A binder for this site on caspase recruitment domain-containing protein 8 (isoform X5, from Silurus asotus) faced a mixed surface of helices and loops. Hydrophobic side chains lay among charged groups and exposed backbone, so covering the former had to be reconciled with finding partners for the latter.

Target sequence: MFIYLSAADFVDKHRDILIQKVSSVMEIADGLLSKEMINDELYSTIRAAATSPEKMRILYTNCLTFRAVKEEYYTILKKKNPHLVDKLENGSSNA

Starting 92-residue minibinder: MKKKKKEEKEEKLLLILLNRANIFVFLGNRKIDYDEEDVENGFKSLDGYSAEEVKSVFNKVLEEFKKKYGKDEKLFEKFKSYGERVIELKAQ

Here is the predicted structure of the unmutated complex.
Amino acid sequence: MFIYLSAADFVDKHRDILIQKVSSVMEIADGLLSKEMINDELYSTIRAAATSPEKMRILYTNCLTFRAVKEEYYTILKKKNPHLVDKLENGSSNA
Amino acid sequence: MKKKKKEEKEEKLLLILLNRANIFVFLGNRKIDYDEEDVENGFKSLDGYSAEEVKSVFNKVLEEFKKKYGKDEKLFEKFKSYGERVIELKAQ
């Protein structure tokens, strides 16, 4: 038996942990902007937010309701935060 | 006093719906369809807003969208239909 979460399911399942632990939120926003998945207004709003968790909540509310955007977000997370992604993918089966 | 908090709530809703309009441009450019799960997630993400609030702000966003993308009738109708479905779910 193999258990694989889709990229979208992964980022939804681990929403709270990702909001709290991801600090390089503007790197994610840069990637989404370059893919035209967020506009300049949202990008500026994210930049202006005072804390990383606030920036992450803005992402989840404003663009991370669409599967296509969640997939790109996962790709960026895996590239920029590989240890966190690996821990969450493996930790679900091992404490 | 309460008026300022209401204006901030509306500004947040406007930002949300403007960016969803942008995502529809992205989807259209790549020929990616949205599905029922996207509609349901869109509805649930607006839990703090009434159907009336969402409809009011969506109509403003749709008017701006028409100015920029109205020549692309297929794109316009997809975004309009998405918003109408989200509003219908809120009104239940």
């Amino acid at each position: 038996m193999f258990i694989y979460l889709s990229a979208a399911d992964f980022v939804d399942k681990h929403r709270d942990i990702l909001i709290q632990k991801v600090s390089s939120v503007m790197e994610i926003a840069d990637g989404l902007l370059s893919k035209e998945m967020i506009n300049d207004e949202l990008y500026s709003t994210i930049r202006a937010a005072a804390t990383s968790p606030e920036k992450m909540r803005i992402l989840y509310t404003n663009c991370l309701t669409f599967r296509a955007v969640k997939e790109e977000y996962y790709t960026i997370l895996k590239k920029k935060n590989p240890h966190l992604v690996d821990k969450l993918e493996n930790g679900s089966s091992n404490a | 006093m309460k008026k300022k908090k209401k204006e901030e709530k509306e500004e947040k809703l406007l930002l949300i719906l403007l960016n969803r309009a942008n995502i529809f441009v992205f989807l259209g450019n790549r020929k990616i369809d949205y599905d029922e799960e996207d509609v349901e997630n869109g509805f649930k993400s607006l839990d703090g807003y009434s159907a009336e609030e969402v409809k009011s702000v969506f109509n403003k966003v749709l008017e701006e969208f028409k100015k920029k993308y109205g020549k692309d009738e297929k794109l316009f109708e997809k975004f309009k239909s998405y918003g109408e479905r989200v509003i219908e779910l809120k009104a239940q």

All structures and outcomes here were a computer's predictions, with nothing measured at the bench. The binder met the target mainly through its first two helices. Each round made swaps in the current lead, initially the starting design, and was judged against it.

## Round 1: Positions 18, 23 and 27

The binder received p.Leu18Phe/p.Ile23Tyr/p.Leu27Lys, all in helix 1. Ile23 had rested against the target's Cys63, Phe66 and Val69, while Leu18 grazed its Asn39, and Leu27 its Phe66 and Ala68. Predicted affinity decreased sharply, and no reliable bound arrangement emerged. Tyrosine may have crowded the hydrophobic patch, but the three effects could not be separated.

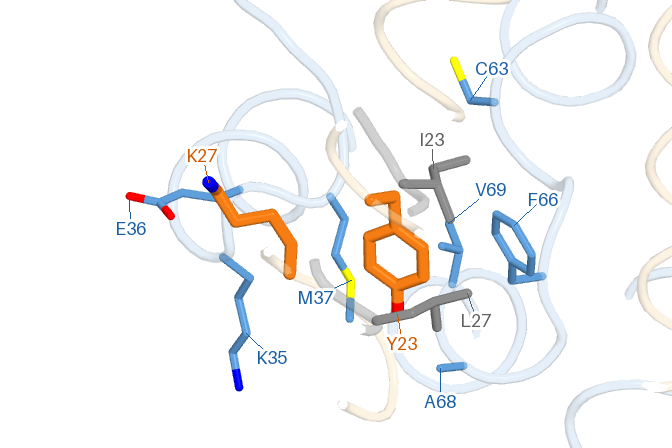
The swaps p.Ile23Tyr/p.Leu27Lys near Cys63, Phe66, Ala68 and Val69, with old side chains gray, new ones orange and target residues blue. In every panel, a dashed line is a polar contact in that particular model; only those that persist from model to model count as bonds in the text.

## Round 2: Position 15

The swap p.Leu15Ala shortened a helix 1 side chain that lay against the target's Glu41, Leu42 and Thr45. The variant was expected to be a weaker binder. Alanine only brushed the target's Asn62, its methyl group apparently too short to cover the surface that leucine had.

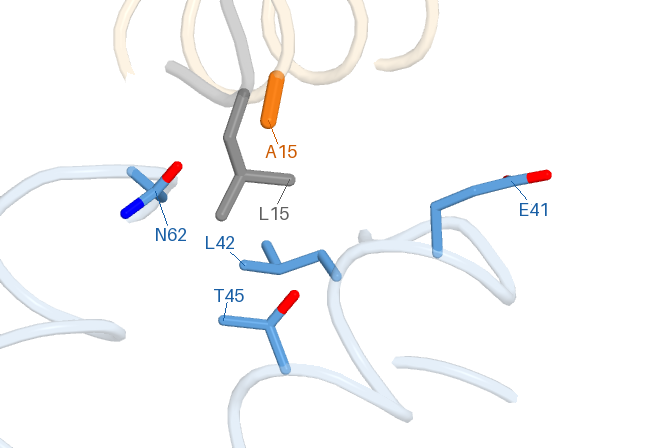
The swap p.Leu15Ala beside target Glu41, Leu42, Thr45 and Asn62.

## Round 3: Positions 15, 30 and 38

Alanine returned in p.Leu15Ala/p.Arg30Met/p.Asp38Ser. Binder Arg30 had skimmed the target's Lys35, while Asp38, in helix 2, met its Phe66 and hydrogen-bonded to its Arg67 backbone. The combination was predicted to destabilize the complex greatly. No placement was convincing, and losing the Asp38 bond may have compounded the cost of alanine.

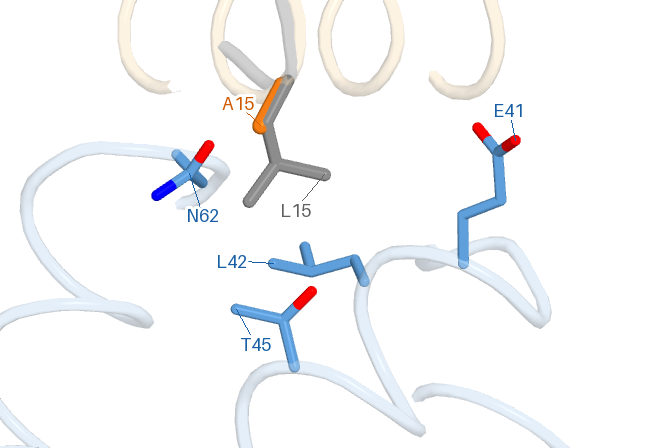
The swap p.Leu15Ala, laid onto the earlier pose, near target Glu41, Leu42 and Thr45.

## Round 4: Positions 24 and 27

In p.Phe24Trp/p.Leu27Ile, both old helix 1 residues faced the target's Phe66, Phe24 closely and Leu27 marginally. The result was far inferior by the score. Trp24 kept that contact and Ile27 settled against target Phe66 and Ala68, but binder Leu15 lost target Leu42, and binder Asn41 lost target Thr65. The new shapes may have shifted the whole binder.

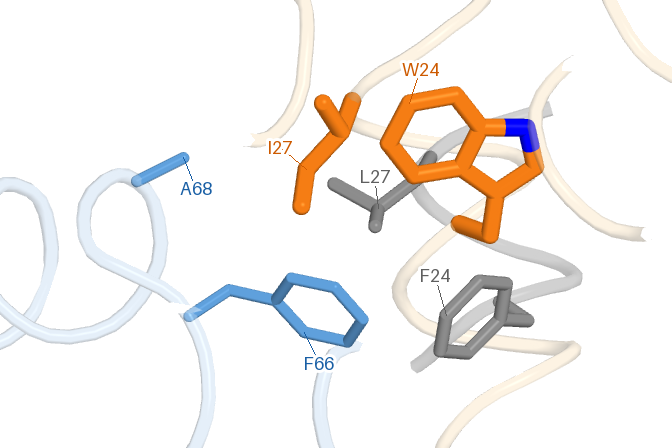
The swaps p.Phe24Trp/p.Leu27Ile beside target Phe66 and Ala68.

## Round 5: Position 27

Next, p.Leu27Tyr put an aromatic ring where leucine had only just reached the target's Phe66 and Ala68. Predicted affinity decreased. Tyrosine made fuller contact with both, so the contacts did not explain the loss.

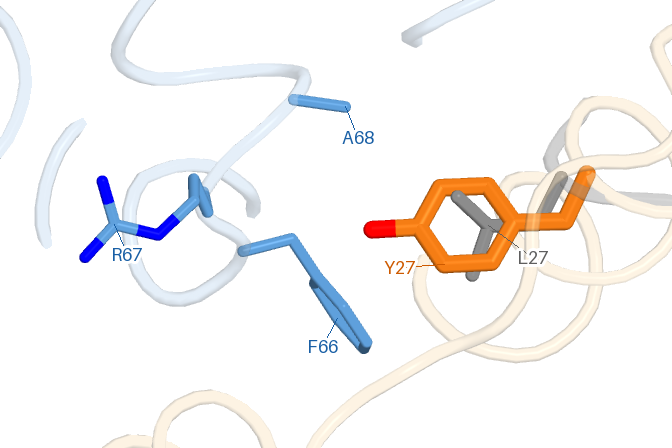
The swap p.Leu27Tyr near target Phe66, Arg67 and Ala68.

## Round 6: Position 15

With p.Leu15Val, a shorter, β-branched residue took over the contact with the target's Glu41, Leu42 and Thr45. This was predicted to destabilize the complex. Valine kept the first two but missed Thr45, although binder Ile16 now met target Asn62. Reduced reach and valine's poorer fit to helices were plausible causes.

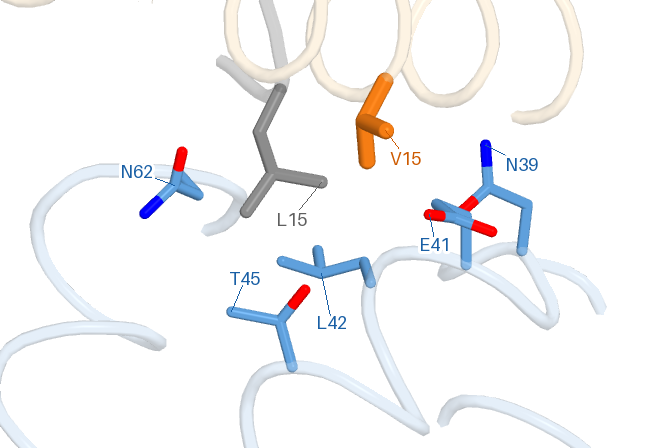
The swap p.Leu15Val among target Glu41, Leu42, Thr45 and Asn62.

## Round 7: Positions 15 and 27

The pair p.Leu15Phe/p.Leu27Val enlarged the leucine on the target's Glu41, Leu42 and Thr45 and trimmed the one near its Phe66 and Ala68. A much weaker binder was expected. Phe15 kept all of leucine's partners and added target Asn62, while Val27 merely grazed Ala68. The ring may have fitted awkwardly, though valine could also have been responsible.

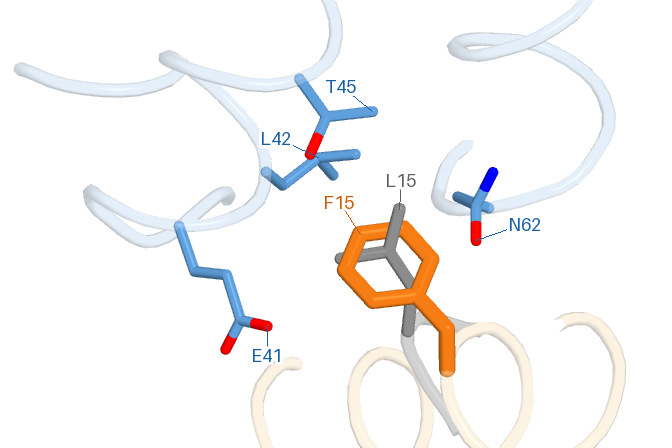
The swap p.Leu15Phe against target Glu41, Leu42, Thr45 and Asn62.

## Round 8: Positions 15, 18 and 37

The swaps p.Leu15Ile/p.Leu18Pro/p.Glu37Arg altered the same Leu15 contact, the light touch of Leu18 on target Asn39, and helix 2. There, Glu37 formed a salt bridge with target Arg67 while lying near the like-charged target Asp9. Predicted affinity decreased steeply, and the binder found no dependable position. Proline could have disrupted helix 1, and arginine could have repelled Arg67.

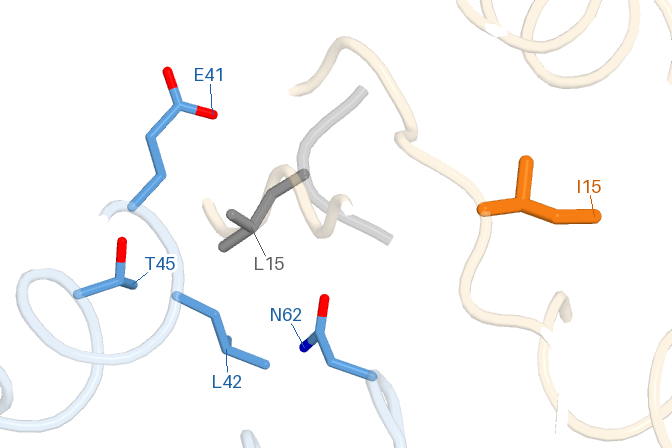
The swap p.Leu15Ile, laid onto the earlier pose, near target Glu41, Leu42 and Thr45.

## Round 9: Position 23

On its own, p.Ile23Lys brought a charge to the residue covering the target's Cys63, Phe66 and Val69. It was predicted to destabilize the complex severely. Lysine kept those partners and hydrogen-bonded to the target's Met37 backbone. However, binder Leu15 lost target Glu41 and Leu42, and binder Asn19 lost its bond to the target's Asn39 backbone. Accommodating a charge in this nonpolar patch probably displaced the helix.

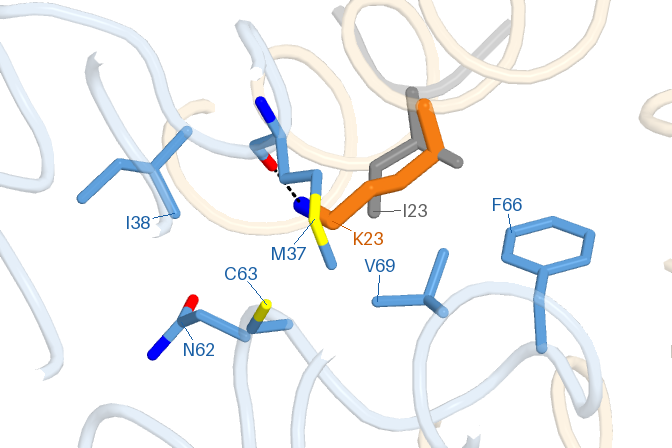
The swap p.Ile23Lys among target Met37, Cys63, Phe66 and Val69.

## Round 10: Positions 15, 24 and 37

The set p.Leu15Ile/p.Phe24Tyr/p.Glu37Lys replaced residues engaging the target's Leu42 region, Phe66 and Arg67, respectively. It was inferior by the score. Tyr24 stayed on Phe66, but Ile15 retained only target Glu41, and Lys37 had no lasting partner. Either the reduced packing or the lost salt bridge could have accounted for this.

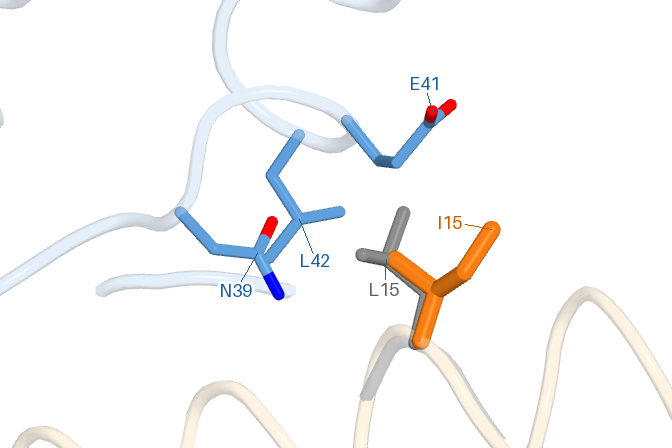
The swap p.Leu15Ile near target Asn39, Glu41 and Leu42, with the old binder laid onto the new pose.

## Round 11: Positions 16 and 38

Before p.Ile16Asn/p.Asp38Trp, Ile16 in helix 1 skimmed the target's Thr61 and Asn62, and Asp38 engaged its Phe66 and Arg67 backbone. The variant was expected to be a far weaker binder. It could not be placed with confidence. Tryptophan was a likely culprit, being bulky and lacking the carboxylate, but it was not tested alone.

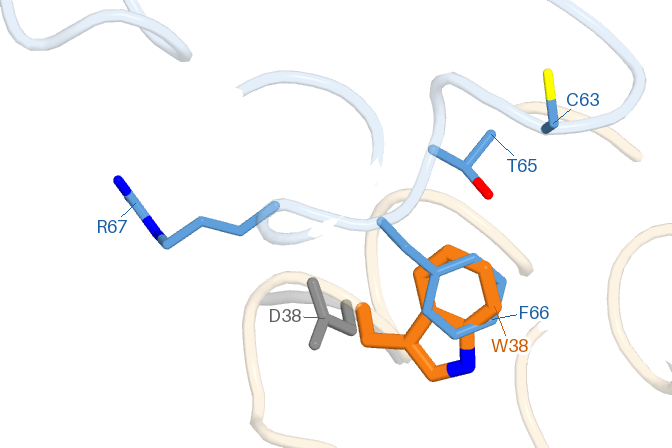
The swap p.Asp38Trp, laid onto the earlier pose, near target Thr65, Phe66 and Arg67.

## Round 12: Positions 22 and 76

The binder next took p.Asn22Gln/p.Phe76Tyr. Asn22, in helix 1, hydrogen-bonded to the target's Glu36 backbone, whereas Phe76, in helix 4, made no stable target contact. Predicted affinity increased greatly, and this design became the current lead. Gln22 kept the bond and also lay against Glu36, perhaps thanks to its extra methylene. Tyr76 stayed off the target, though an indirect contribution remained possible.

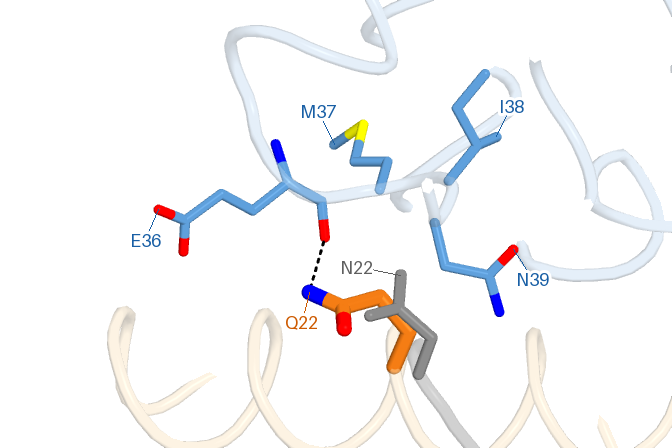
The swap p.Asn22Gln beside target Glu36, Met37, Ile38 and Asn39.

## Round 13: Positions 20 and 22

In helix 1, p.Arg20Met/p.Gln22Asn replaced an arginine resting on target Phe66 and restored the shorter amide beside target Glu36. The pair was inferior by the score. Met20 scarcely reached Phe66, and Asn22 kept its backbone bond but leaned on target Asn39 instead of Glu36. These losses seemingly outweighed new hydrogen bonds from binder Asn19 and Asn41.

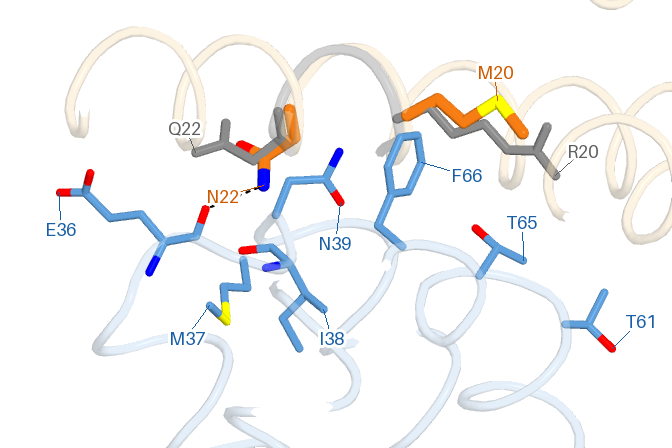
The swaps p.Arg20Met/p.Gln22Asn near target Glu36, Asn39 and Phe66.

## Round 14: Positions 16, 26 and 41

The swaps p.Ile16Gln/p.Phe26Ala/p.Asn41Gln changed two helix 1 residues, Ile16 near target Thr61 and Asn62 and Phe26 on target Met37, plus Asn41 of helix 2 on target Thr65. Together they were predicted to stabilize the complex, and all were carried forward.

Gln16 remained peripheral, Ala26 met target Glu36, and Gln41 added a hydrogen bond to target Lys70. Binder Ile23 now reached target Met37, and binder Arg30 bonded to the target's Lys35 backbone. Removing the ring may have let helix 1 settle closer, but no swap was isolated.

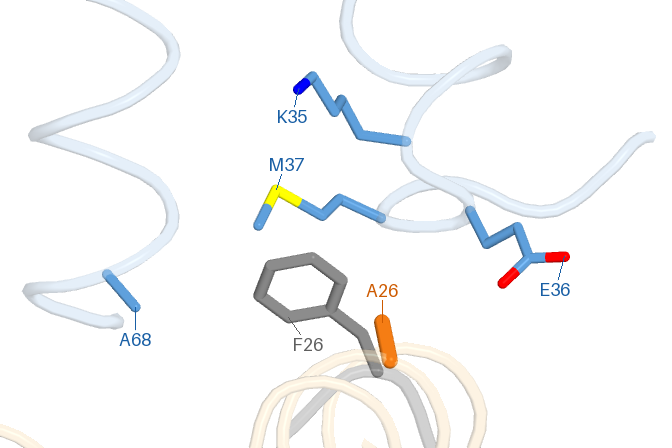
The swap p.Phe26Ala near target Lys35, Glu36 and Met37.

## Round 15: Position 22

The single swap p.Gln22Asn shortened a residue that now lay against target Glu36 and Asn39 and bonded to the Glu36 backbone. Predicted affinity decreased. The bond and the Asn39 contact survived, but packing against Glu36 did not, suggesting that glutamine's length mattered in its own right.

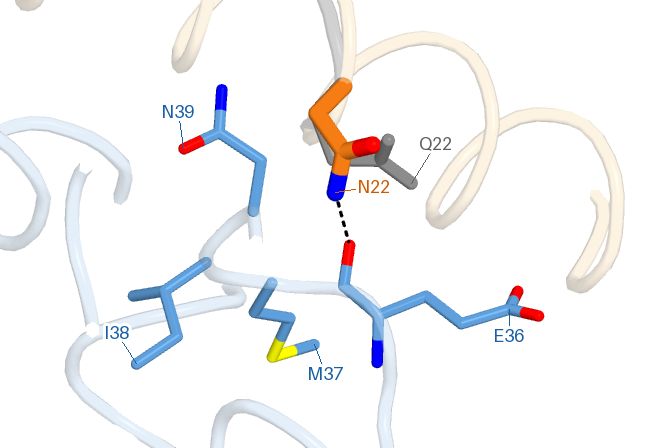
The swap p.Gln22Asn alongside target Glu36 and Asn39.

## Round 16: Positions 16, 20 and 22

With p.Gln16Tyr/p.Arg20Glu/p.Gln22Arg, changes fell on residues facing target Thr61 and Asn62, Phe66, and the Glu36 loop, respectively. A weaker binder was expected. Tyr16 met target Asn62 and Thr65, and Glu20 and Arg22 preserved their predecessors' contacts. Yet binder Asn19 lost target Ile38, and binder Ile23 lost target Cys63, hinting at a less snug central fit.

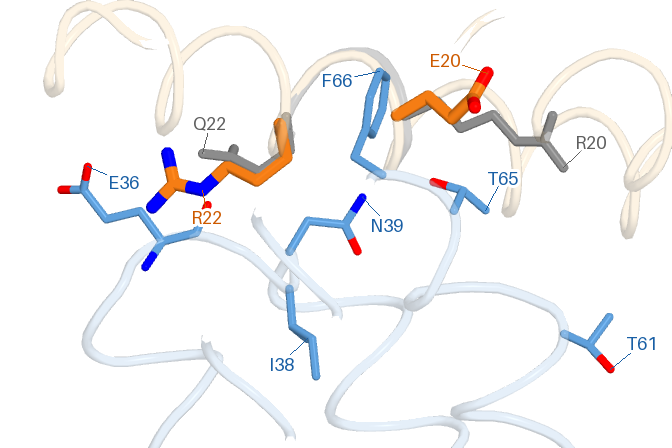
The swaps p.Arg20Glu/p.Gln22Arg near target Glu36, Asn39 and Phe66.

## Round 17: Position 15

The swap p.Leu15Val was repeated in the current lead, where leucine still covered target Glu41, Leu42 and Thr45. It was far inferior by the score. Valine now held only Glu41, and the additional loss of hydrophobic Leu42 may explain the larger penalty than in round 6.

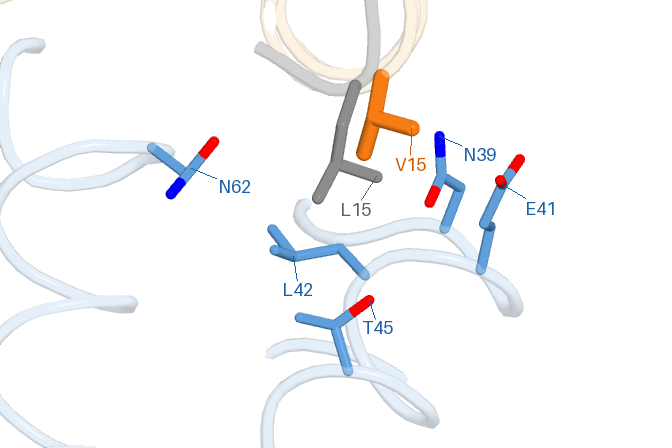
The swap p.Leu15Val near target Glu41, Leu42 and Thr45.

## Round 18: Position 20

The swap p.Arg20Phe exchanged the flexible, charged side chain on target Phe66 for an aromatic one. The variant was expected to be a stronger binder and became the current lead. Phe20 contacted both Phe66 and target Asn62, while binder Gln16 gained a hydrogen bond to the target's Thr61 backbone. A flat ring probably covered this surface better than a flexible chain.

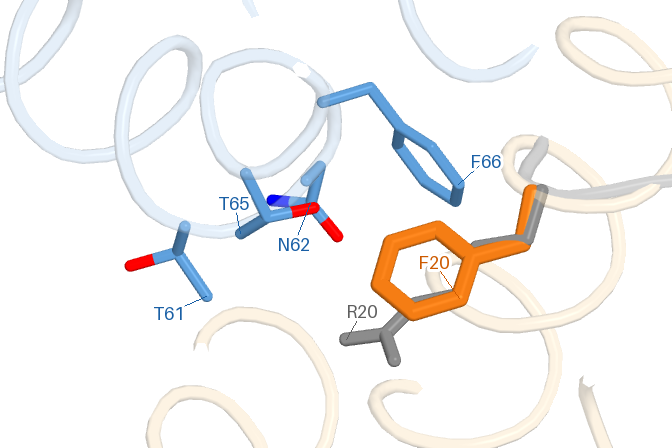
The swap p.Arg20Phe among target Thr61, Asn62, Thr65 and Phe66.

## What the predictions favored

The best design carried p.Ile16Gln/p.Arg20Phe/p.Asn22Gln/p.Phe26Ala/p.Asn41Gln/p.Phe76Tyr. It was far superior to the start by the score, with a confidently modelled interface.

Final sequence: MKKKKKEEKEEKLLLQLLNFAQIFVALGNRKIDYDEEDVEQGFKSLDGYSAEEVKSVFNKVLEEFKKKYGKDEKLYEKFKSYGERVIELKAQ

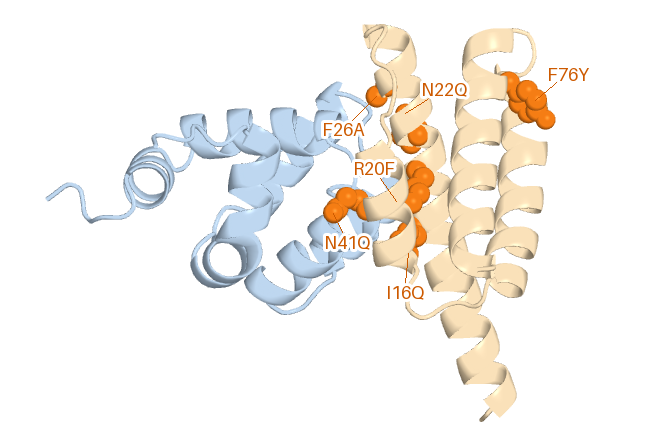
The final complex, with the target pale blue, the binder pale orange and side chains differing from the start as orange spheres.

The predictions favored nonpolar cover for the target's Phe66, supplied by binder Phe20, Ile23, Phe24 and Tyr82, with Ile23 also reaching target Met37, Cys63 and Val69. At position 15, leucine appeared to have the length and shape for target Leu42 and Thr45, since every variant replacing it fared worse.

Around these contacts, the favored design paired polar side chains with target backbone: Gln16 with Thr61, Asn19 with Met37, Asn39 and Asn62, Gln22 with Glu36, and Asp38 with Arg67. Small Ala26 and the longer Gln41 were supported only jointly with Gln16.

The predictions argued against lysine at binder position 23, tyrosine at 27, and shortening Leu15 or Gln22. Less certainly, because other swaps accompanied them, they disfavored proline in helix 1, a positive charge at 37 and replacement of Asp38. Added contacts did not guarantee higher predicted affinity, especially when existing ones were lost.